# Tuning a nanobody against the Brix domain of ribosome production factor 1

The nanobody in this study covered a surface of beta strands and adjoining loops, where aliphatic and aromatic side chains lay among polar and charged ones. That surface belonged to the Brix domain of Xenopus laevis ribosome production factor 1.

Target sequence: PKILITTSDRPRGRSVRFTEQLSSIIPNSDVYYRRGLALKKIIPQCVSRDYTDLLVINEDRKVPNGLVLCHLPDGPTAHFKISNVRLRKEMKRKGKEPTEHKPEVILNNFTTRLGHSIGRMFASLYPHDPHFVGRQVATFHNQRDYIFFRYHRYLFKSEKKVGIQELGPRFTLKLRSLQKGTFD

Starting nanobody: QLQLVESGGGLVQPGGSLRLSCAASGFTGNALLDAWVRQPHGKGLEYIAQILDFSSYTYYSDSVKGRFTISRDNAKNTLYLQMNSLKPEDTAMYYCAKSEMKGDRLHFYKGQGTQVTVSS

Computed backbone of the complex, before any changes:
Amino acid sequence: PKILITTSDRPRGRSVRFTEQLSSIIPNSDVYYRRGLALKKIIPQCVSRDYTDLLVINEDRKVPNGLVLCHLPDGPTAHFKISNVRLRKEMKRKGKEPTEHKPEVILNNFTTRLGHSIGRMFASLYPHDPHFVGRQVATFHNQRDYIFFRYHRYLFKSEKKVGIQELGPRFTLKLRSLQKGTFD
Amino acid sequence: QLQLVESGGGLVQPGGSLRLSCAASGFTGNALLDAWVRQPHGKGLEYIAQILDFSSYTYYSDSVKGRFTISRDNAKNTLYLQMNSLKPEDTAMYYCAKSEMKGDRLHFYKGQGTQVTVSS
Repeated sequence: PKILITTSDRPRGRSVRFTEQLSSIIPNSDVYYRRGLALKKIIPQCVSRDYTDLLVINEDRKVPNGLVLCHLPDGPTAHFKISNVRLRKEMKRKGKEPTEHKPEVILNNFTTRLGHSIGRMFASLYPHDPHFVGRQVATFHNQRDYIFFRYHRYLFKSEKKVGIQELGPRFTLKLRSLQKGTFD
Repeated sequence: QLQLVESGGGLVQPGGSLRLSCAASGFTGNALLDAWVRQPHGKGLEYIAQILDFSSYTYYSDSVKGRFTISRDNAKNTLYLQMNSLKPEDTAMYYCAKSEMKGDRLHFYKGQGTQVTVSS
């Protein structure tokens, strides 16, 4: 997949930092700041450049508050509320930064009909050939209406001990709507 | 109360086969990201095989690719490693690792190991 990540028209620093960090953990993603250009006008350009998905990070009161995931060229599109954003430097234990290795992906508890649909949309953001040696894992945990995203590195340190370190970013999504097309 | 018990190790001649099993108990969800690692005596851990529900992919280190096969039976809560064309350099203690999501937190658990010795 090839992902374009954009924002609201005039994103502030926290939203910019979140967007950049999100792009760093989604392989083959590019950040583009649309500067007032309407999303409906961006979509044909994305399709012509072989982008498979469009992510839009919206903000309110200078913080990220929404995420739109649009599968190209013809949908579906999911609208989420974002909450509980923590950037990498806001993690309590500073570990090593994420590497460029493609992460392994866990989609947990996407078992209902709607859950399968949403889970497939997240799965489509990631290539099917993760870099095993990177030991980095992206987790999407679904609990009814909420999806908890975490990003970790694991390491088998000794014959009997497994270390796990949260790298970040982290955030929570709440599904607001799912529609068959791109945008209304 | 979470428990992983490896079995199926033993002494085998070069070129032989073994099938390792890892019986899990106390886990409440599907196994999502499970692995086999090995440690030759006096050496560091080597990650050898991994199975993911995502994309239905299995992954192998170059040292075992083509010879070993990871699989699992979710109904029996058991992870397997089929080892064929065994070589003396495959001699090691073999451990299974299984993951579990408890709420929004990822956990890994590792067993006690089973010894595999490949020798003439």

All structures and binding effects described here came from prediction, and none was measured. Each trial was compared with the parent, meaning the best design up to that point. Residues were numbered sequentially along each chain, without an antibody numbering scheme, and all mutations were in the binder.

## Trial 1: Positions 57 and 103

Y to R at position 57, together with G to D at position 103, reduced predicted binding. In the parent, binder Y57 lay against target H128 and P130 and hydrogen-bonded to the H128 backbone, while the backbone of binder G103 bonded to target H141. The mutant could not be placed reliably, and neither mutation could be singled out.

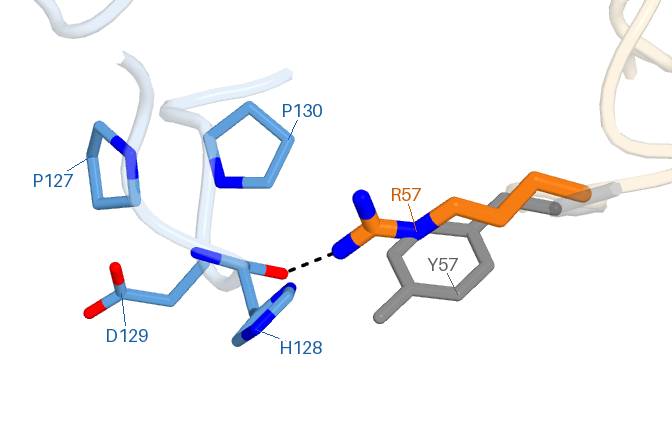
Y to R at position 57 near target P127, H128, D129 and P130, with the old binder laid onto the new pose, the old side chain gray, the new one orange and target residues blue. Here and below, any dashes link polar atoms that lie close in one sampled model; the discussion ignores those that don't recur across predictions.

## Trial 2: Positions 59 and 104

With Y to E at position 59 and D to L at position 104, predicted affinity fell. Binder Y59 had rested on target P130 and F132, and binder D104 had touched target F148 and formed a salt bridge with R150. No dependable pose emerged, but losing either the aromatic ring or the charge pair could have been costly.

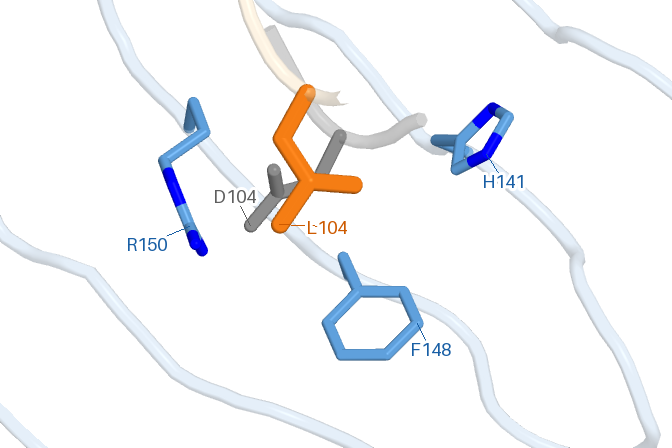
D to L at position 104, beside target H141, F148 and R150.

## Trial 3: Position 57

Y to R at position 57, this time alone, was disfavored by the calculation. The binding geometry was uncertain. In this parent, flexible arginine perhaps could not replace the ring's fit against target H128 and P130.

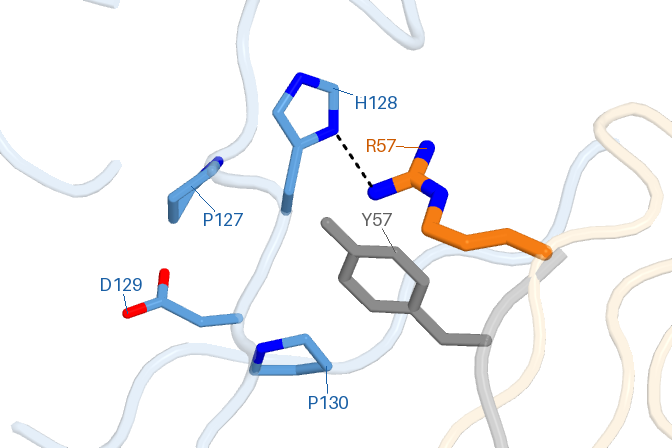
Y to R at position 57, with target P127, H128, D129 and P130.

## Trial 4: Positions 52 and 101

Combining L to N at position 52 with M to S at position 101 sharply decreased predicted affinity. Binder L52 had no consistent partner, whereas M101 reached target N108, T139 and H141. Both mutations removed hydrophobic surface, a possible explanation that could not be checked without a trustworthy model of the complex.

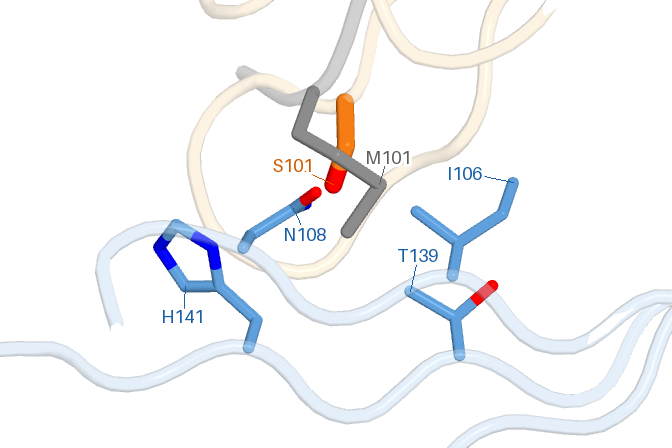
M to S at position 101, near target I106, N108, T139 and H141.

## Trial 5: Positions 55 and 101

S to Q at position 55 and M to Y at position 101 left predicted binding essentially unchanged. Binder Q55 grazed target H116 and R120, where serine had made no lasting contact. Binder Y101 stayed against target H141 and hydrogen-bonded to T139. The nanobody also shifted, and its Q50 lost a hydrogen bond to target E104, so gains and losses may have cancelled. The parent was retained.

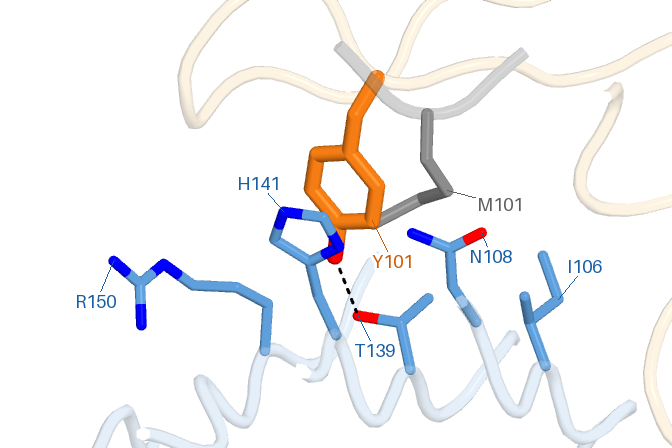
M to Y at position 101, among target I106, N108, T139, H141 and R150.

## Trial 6: Positions 103 and 106

G to D at position 103 plus L to I at position 106 was strongly disfavored by the calculation. Binder L106 had nestled among target I106, V137, T139 and I164, and the mutant gave no reliable pose for comparison. Glycine allows backbone shapes that other residues resist, so aspartate might have disturbed the bond from binder G103 to target H141, but it was never tested alone.

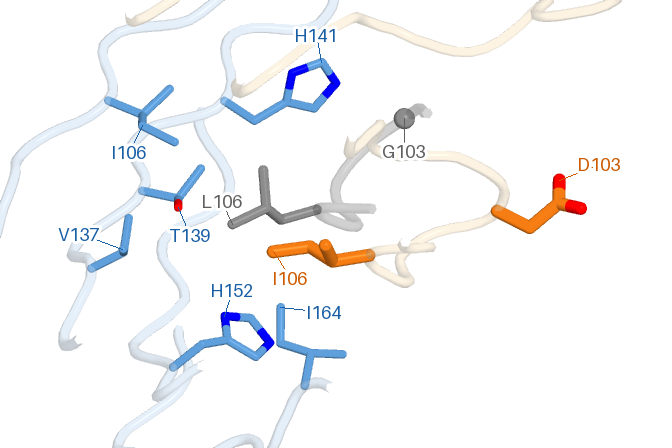
L to I at position 106 and G to D at position 103, with target I106, V137, T139, H141, H152 and I164.

## Trial 7: Positions 54 and 101

After F to Y at position 54 and M to F at position 101, predicted affinity stayed about level. Binder Y54 kept contact with target L107 and A123 while trading V105 for R120. Binder F101 kept methionine's partners and added target I106. Binder Y57 and K110, however, lost hydrogen bonds to the target backbone, possibly offsetting the added packing. The starting design remained the parent.

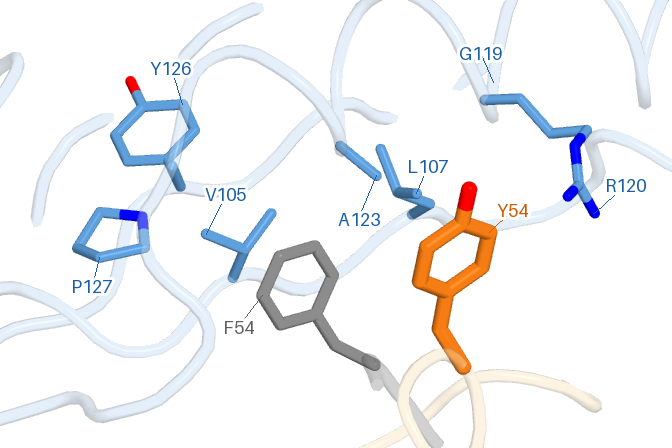
F to Y at position 54, near target residues including V105, L107, R120 and A123.

## Trial 8: Positions 57 and 106

Pairing Y to R at position 57 with L to I at position 106 improved predicted binding, and both were carried forward. Binder R57 kept only the contact with target H128. Binder I106 held on to target T139 and I164, exchanging target I106 and V137 for H152. The pose moved: the backbone of binder A31 gained a hydrogen bond to target N108, while binder D104 lost its salt bridge to target R150.

Since R57 alone had been disfavored, isoleucine evidently helped in its presence, although it had not rescued the design with D103. Its branch close to the backbone may have suited the new seating. A mutation's value could thus depend on what accompanied it.

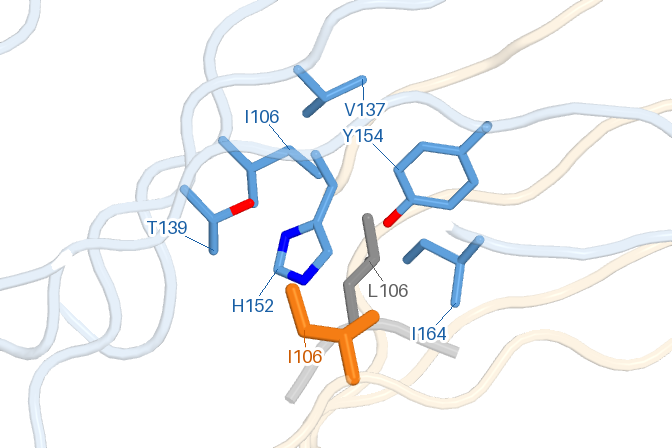
L to I at position 106, among target I106, V137, T139, H152, Y154 and I164.

## Trial 9: Positions 50 and 99

Q to E at position 50 with S to Y at position 99 made predicted affinity fall steeply. Binder Q50 had hydrogen-bonded to target E104 and R135, and binder S99 to target Y154. The new complex was too uncertain to interpret. Glutamate could have repelled target E104, or tyrosine could have crowded a space suited to serine.

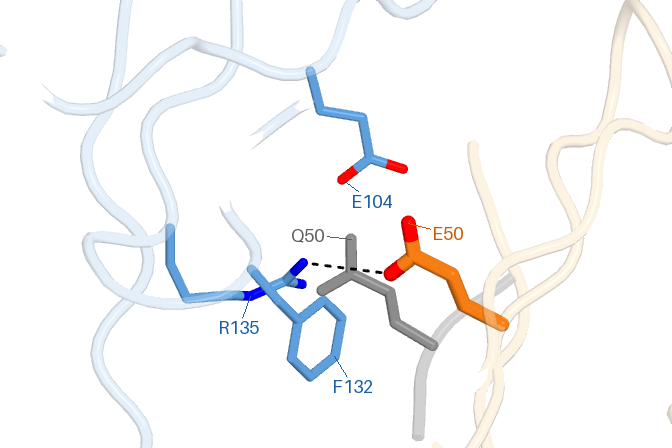
Q to E at position 50, beside target E104, F132 and R135.

## Trial 10: Positions 101 and 104

With M to F at position 101 and D to E at position 104, predicted affinity rose, and this design became the parent. Binder M101 had touched only target H141, whereas F101 also reached F148. Binder E104 kept the backbone hydrogen bond to target R150 and likewise met F148, though aspartate's salt bridge to target R170 disappeared. Fuller coverage of the F148 ring plausibly explained the gain, but neither mutation could be credited separately.

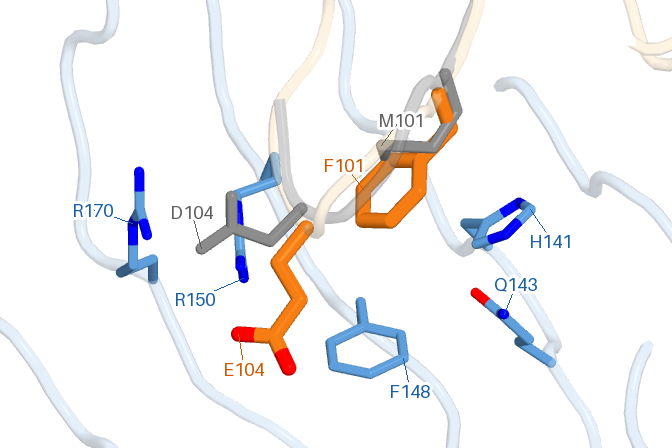
M to F at position 101 and D to E at position 104, with target H141, Q143, F148, R150 and R170.

## Trial 11: Position 55

S to P at position 55 probably reduced predicted binding and was not kept. Unlike serine, proline touched target V105 and L107, and neighboring binder F54 gained a backbone hydrogen bond with L107. Farther away, binder V37 lost target F156 and binder K110 lost target V162. Stiffening the loop may have bought local contact at the expense of overall fit.

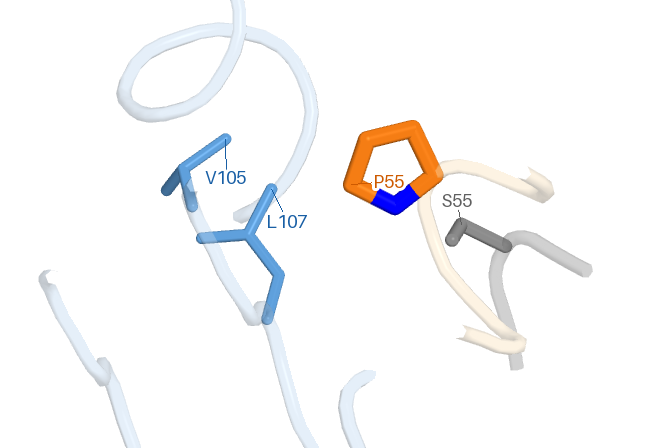
S to P at position 55, next to target V105 and L107.

## Trial 12: Positions 50 and 104

Q to K at position 50 and E to Q at position 104 greatly decreased predicted affinity. Binder K50 formed a salt bridge with target E104, replacing glutamine's hydrogen bonds to that residue and R135. Binder Q104 preserved the contacts with target F148 and R150, while binder S99 lost its bond to target Y154. Positive charge near target R135, or the loss of negative charge near R150, might have outweighed the new salt bridge.

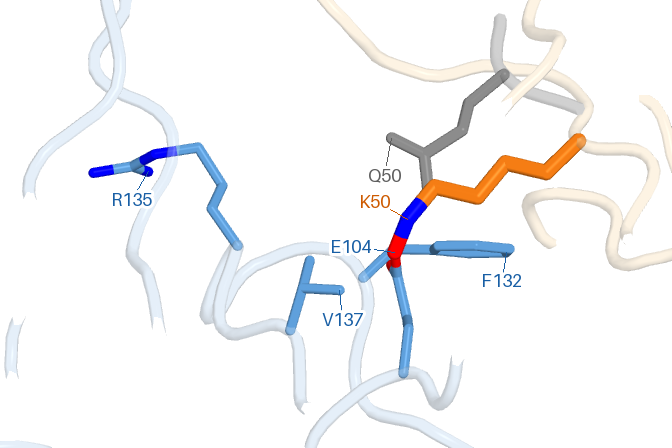
Q to K at position 50, near target E104, F132, R135 and V137.

## Trial 13: Position 33

L to I at position 33 made little difference to predicted binding, so leucine stayed. Isoleucine kept contact with target Y154 and added target I106 and V137, while binder I106 lost touch with target R150. Either aliphatic shape seemed acceptable here.

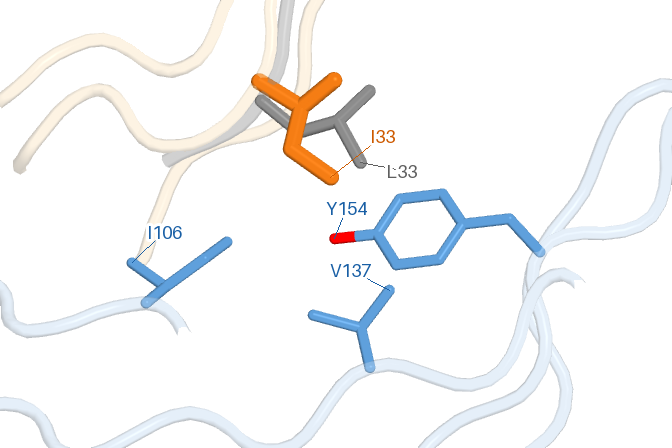
L to I at position 33, with target I106, V137 and Y154.

## Trial 14: Position 104

E to V at position 104 caused a large drop in predicted affinity. Valine still touched target F148 and added H141, but the backbone hydrogen bond to target R150 vanished and the nanobody shifted. A short, branched, uncharged side chain may have suited neither the loop's shape nor the nearby target arginines.

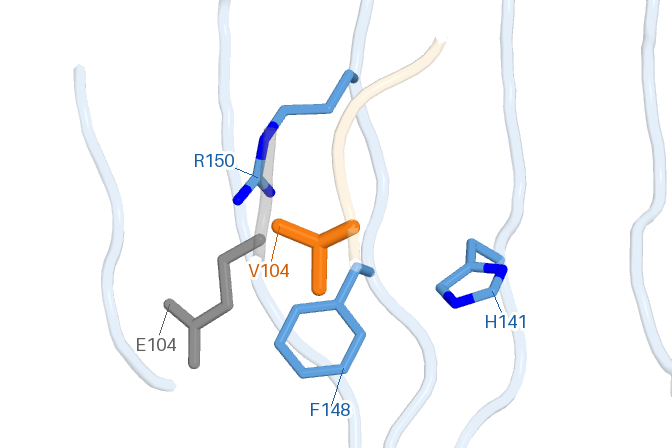
E to V at position 104, beside target H141, F148 and R150.

## Trial 15: Position 108

F to I at position 108 increased predicted affinity and was carried forward. Isoleucine met the same target residues as phenylalanine: Y154, V162, G163 and I164. The new contacts lay elsewhere. Binder D53 settled against target I106 and hydrogen-bonded to the backbone of target L107, while binder R57 bonded to that of target V105. The smaller side chain may have let the nanobody sit more snugly, although the local contacts did not explain the gain.

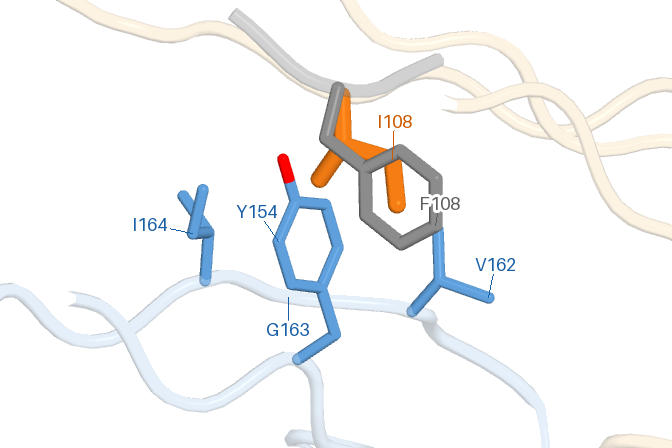
F to I at position 108, among target Y154, V162, G163 and I164.

## Trial 16: Position 53

Following D to I at position 53, predicted binding was severely reduced. Aspartate had contacted target I106 and bonded to the L107 backbone, but isoleucine found no stable partner. Binder A31 also lost its bond to target N108. The site appeared to need a polar group able to engage the target's main chain.

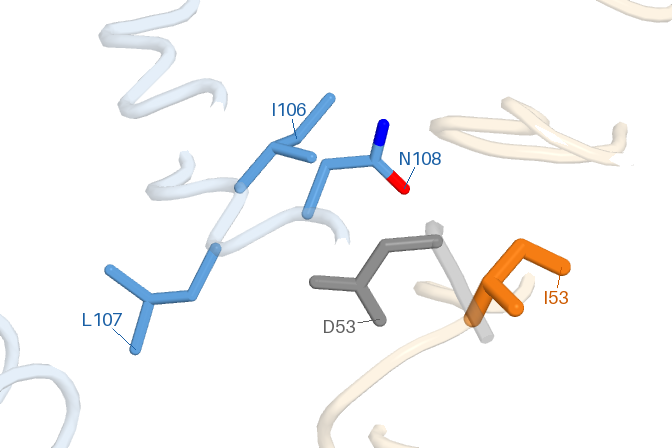
D to I at position 53, near target I106, L107 and N108.

## Trial 17: Position 50

Q to W at position 50 was disfavored by the calculation. Tryptophan spread across target E104, F132, R135, V137 and Y154 but lacked glutamine's hydrogen bonds. Binder N30, A31 and L32 also lost contacts, suggesting that the bulky ring disturbed the fit beyond its own site.

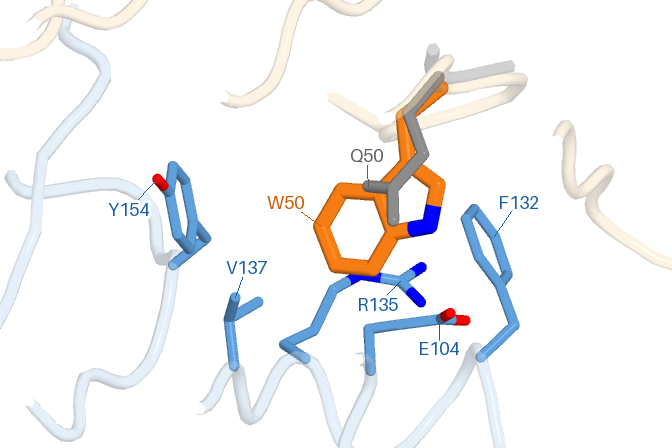
Q to W at position 50, with target E104, F132, R135, V137 and Y154.

## The resulting design and what the target wanted

The best design came from trial 15, with predicted binding far better than at the start. It carried Y to R at position 57, M to F at position 101, D to E at position 104, L to I at position 106 and F to I at position 108.

Final nanobody: QLQLVESGGGLVQPGGSLRLSCAASGFTGNALLDAWVRQPHGKGLEYIAQILDFSSRTYYSDSVKGRFTISRDNAKNTLYLQMNSLKPEDTAMYYCAKSEFKGERIHIYKGQGTQVTVSS

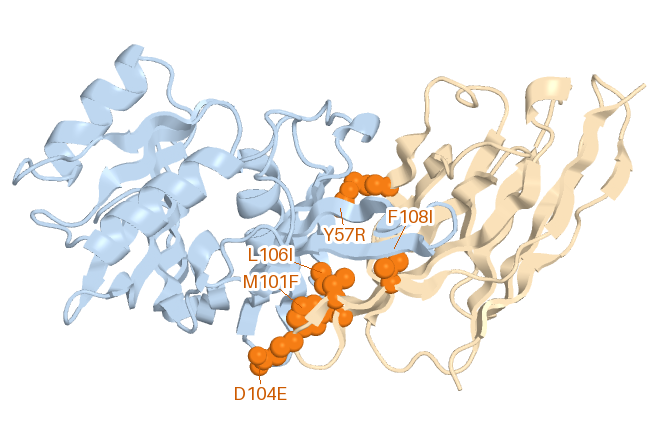
The whole final complex, with the target pale blue, the binder pale orange and side chains that differ from the start as orange spheres.

The predictions favored hydrophobic coverage of the target's strands. Isoleucine at binder position 106, adopted together with R57, met target T139, H152 and I164, while isoleucine at binder position 108 covered target Y154 and V162. An aromatic residue at binder position 101 and glutamate at 104 were favored as a pair around target F148. Binder V37, L45 and Y47 surrounded target F156, though they were never varied, and binder Y47 and Y59 lay against target F132.

The predictions also favored well-placed polar groups: glutamine at binder position 50 to bridge target E104 and R135, aspartate at binder position 53 to engage the target L107 backbone, and a loop shape that let the backbone at binder position 104 reach target R150. They argued against aliphatic replacements at binder positions 53 and 104, tryptophan at 50 and probably proline at 55. Charge at binder position 50, tyrosine at 99, serine at 101 and aspartate at 103 were also suspect, though each was tested only alongside another mutation. Extra packing that displaced existing hydrogen bonds was generally a poor trade in these models.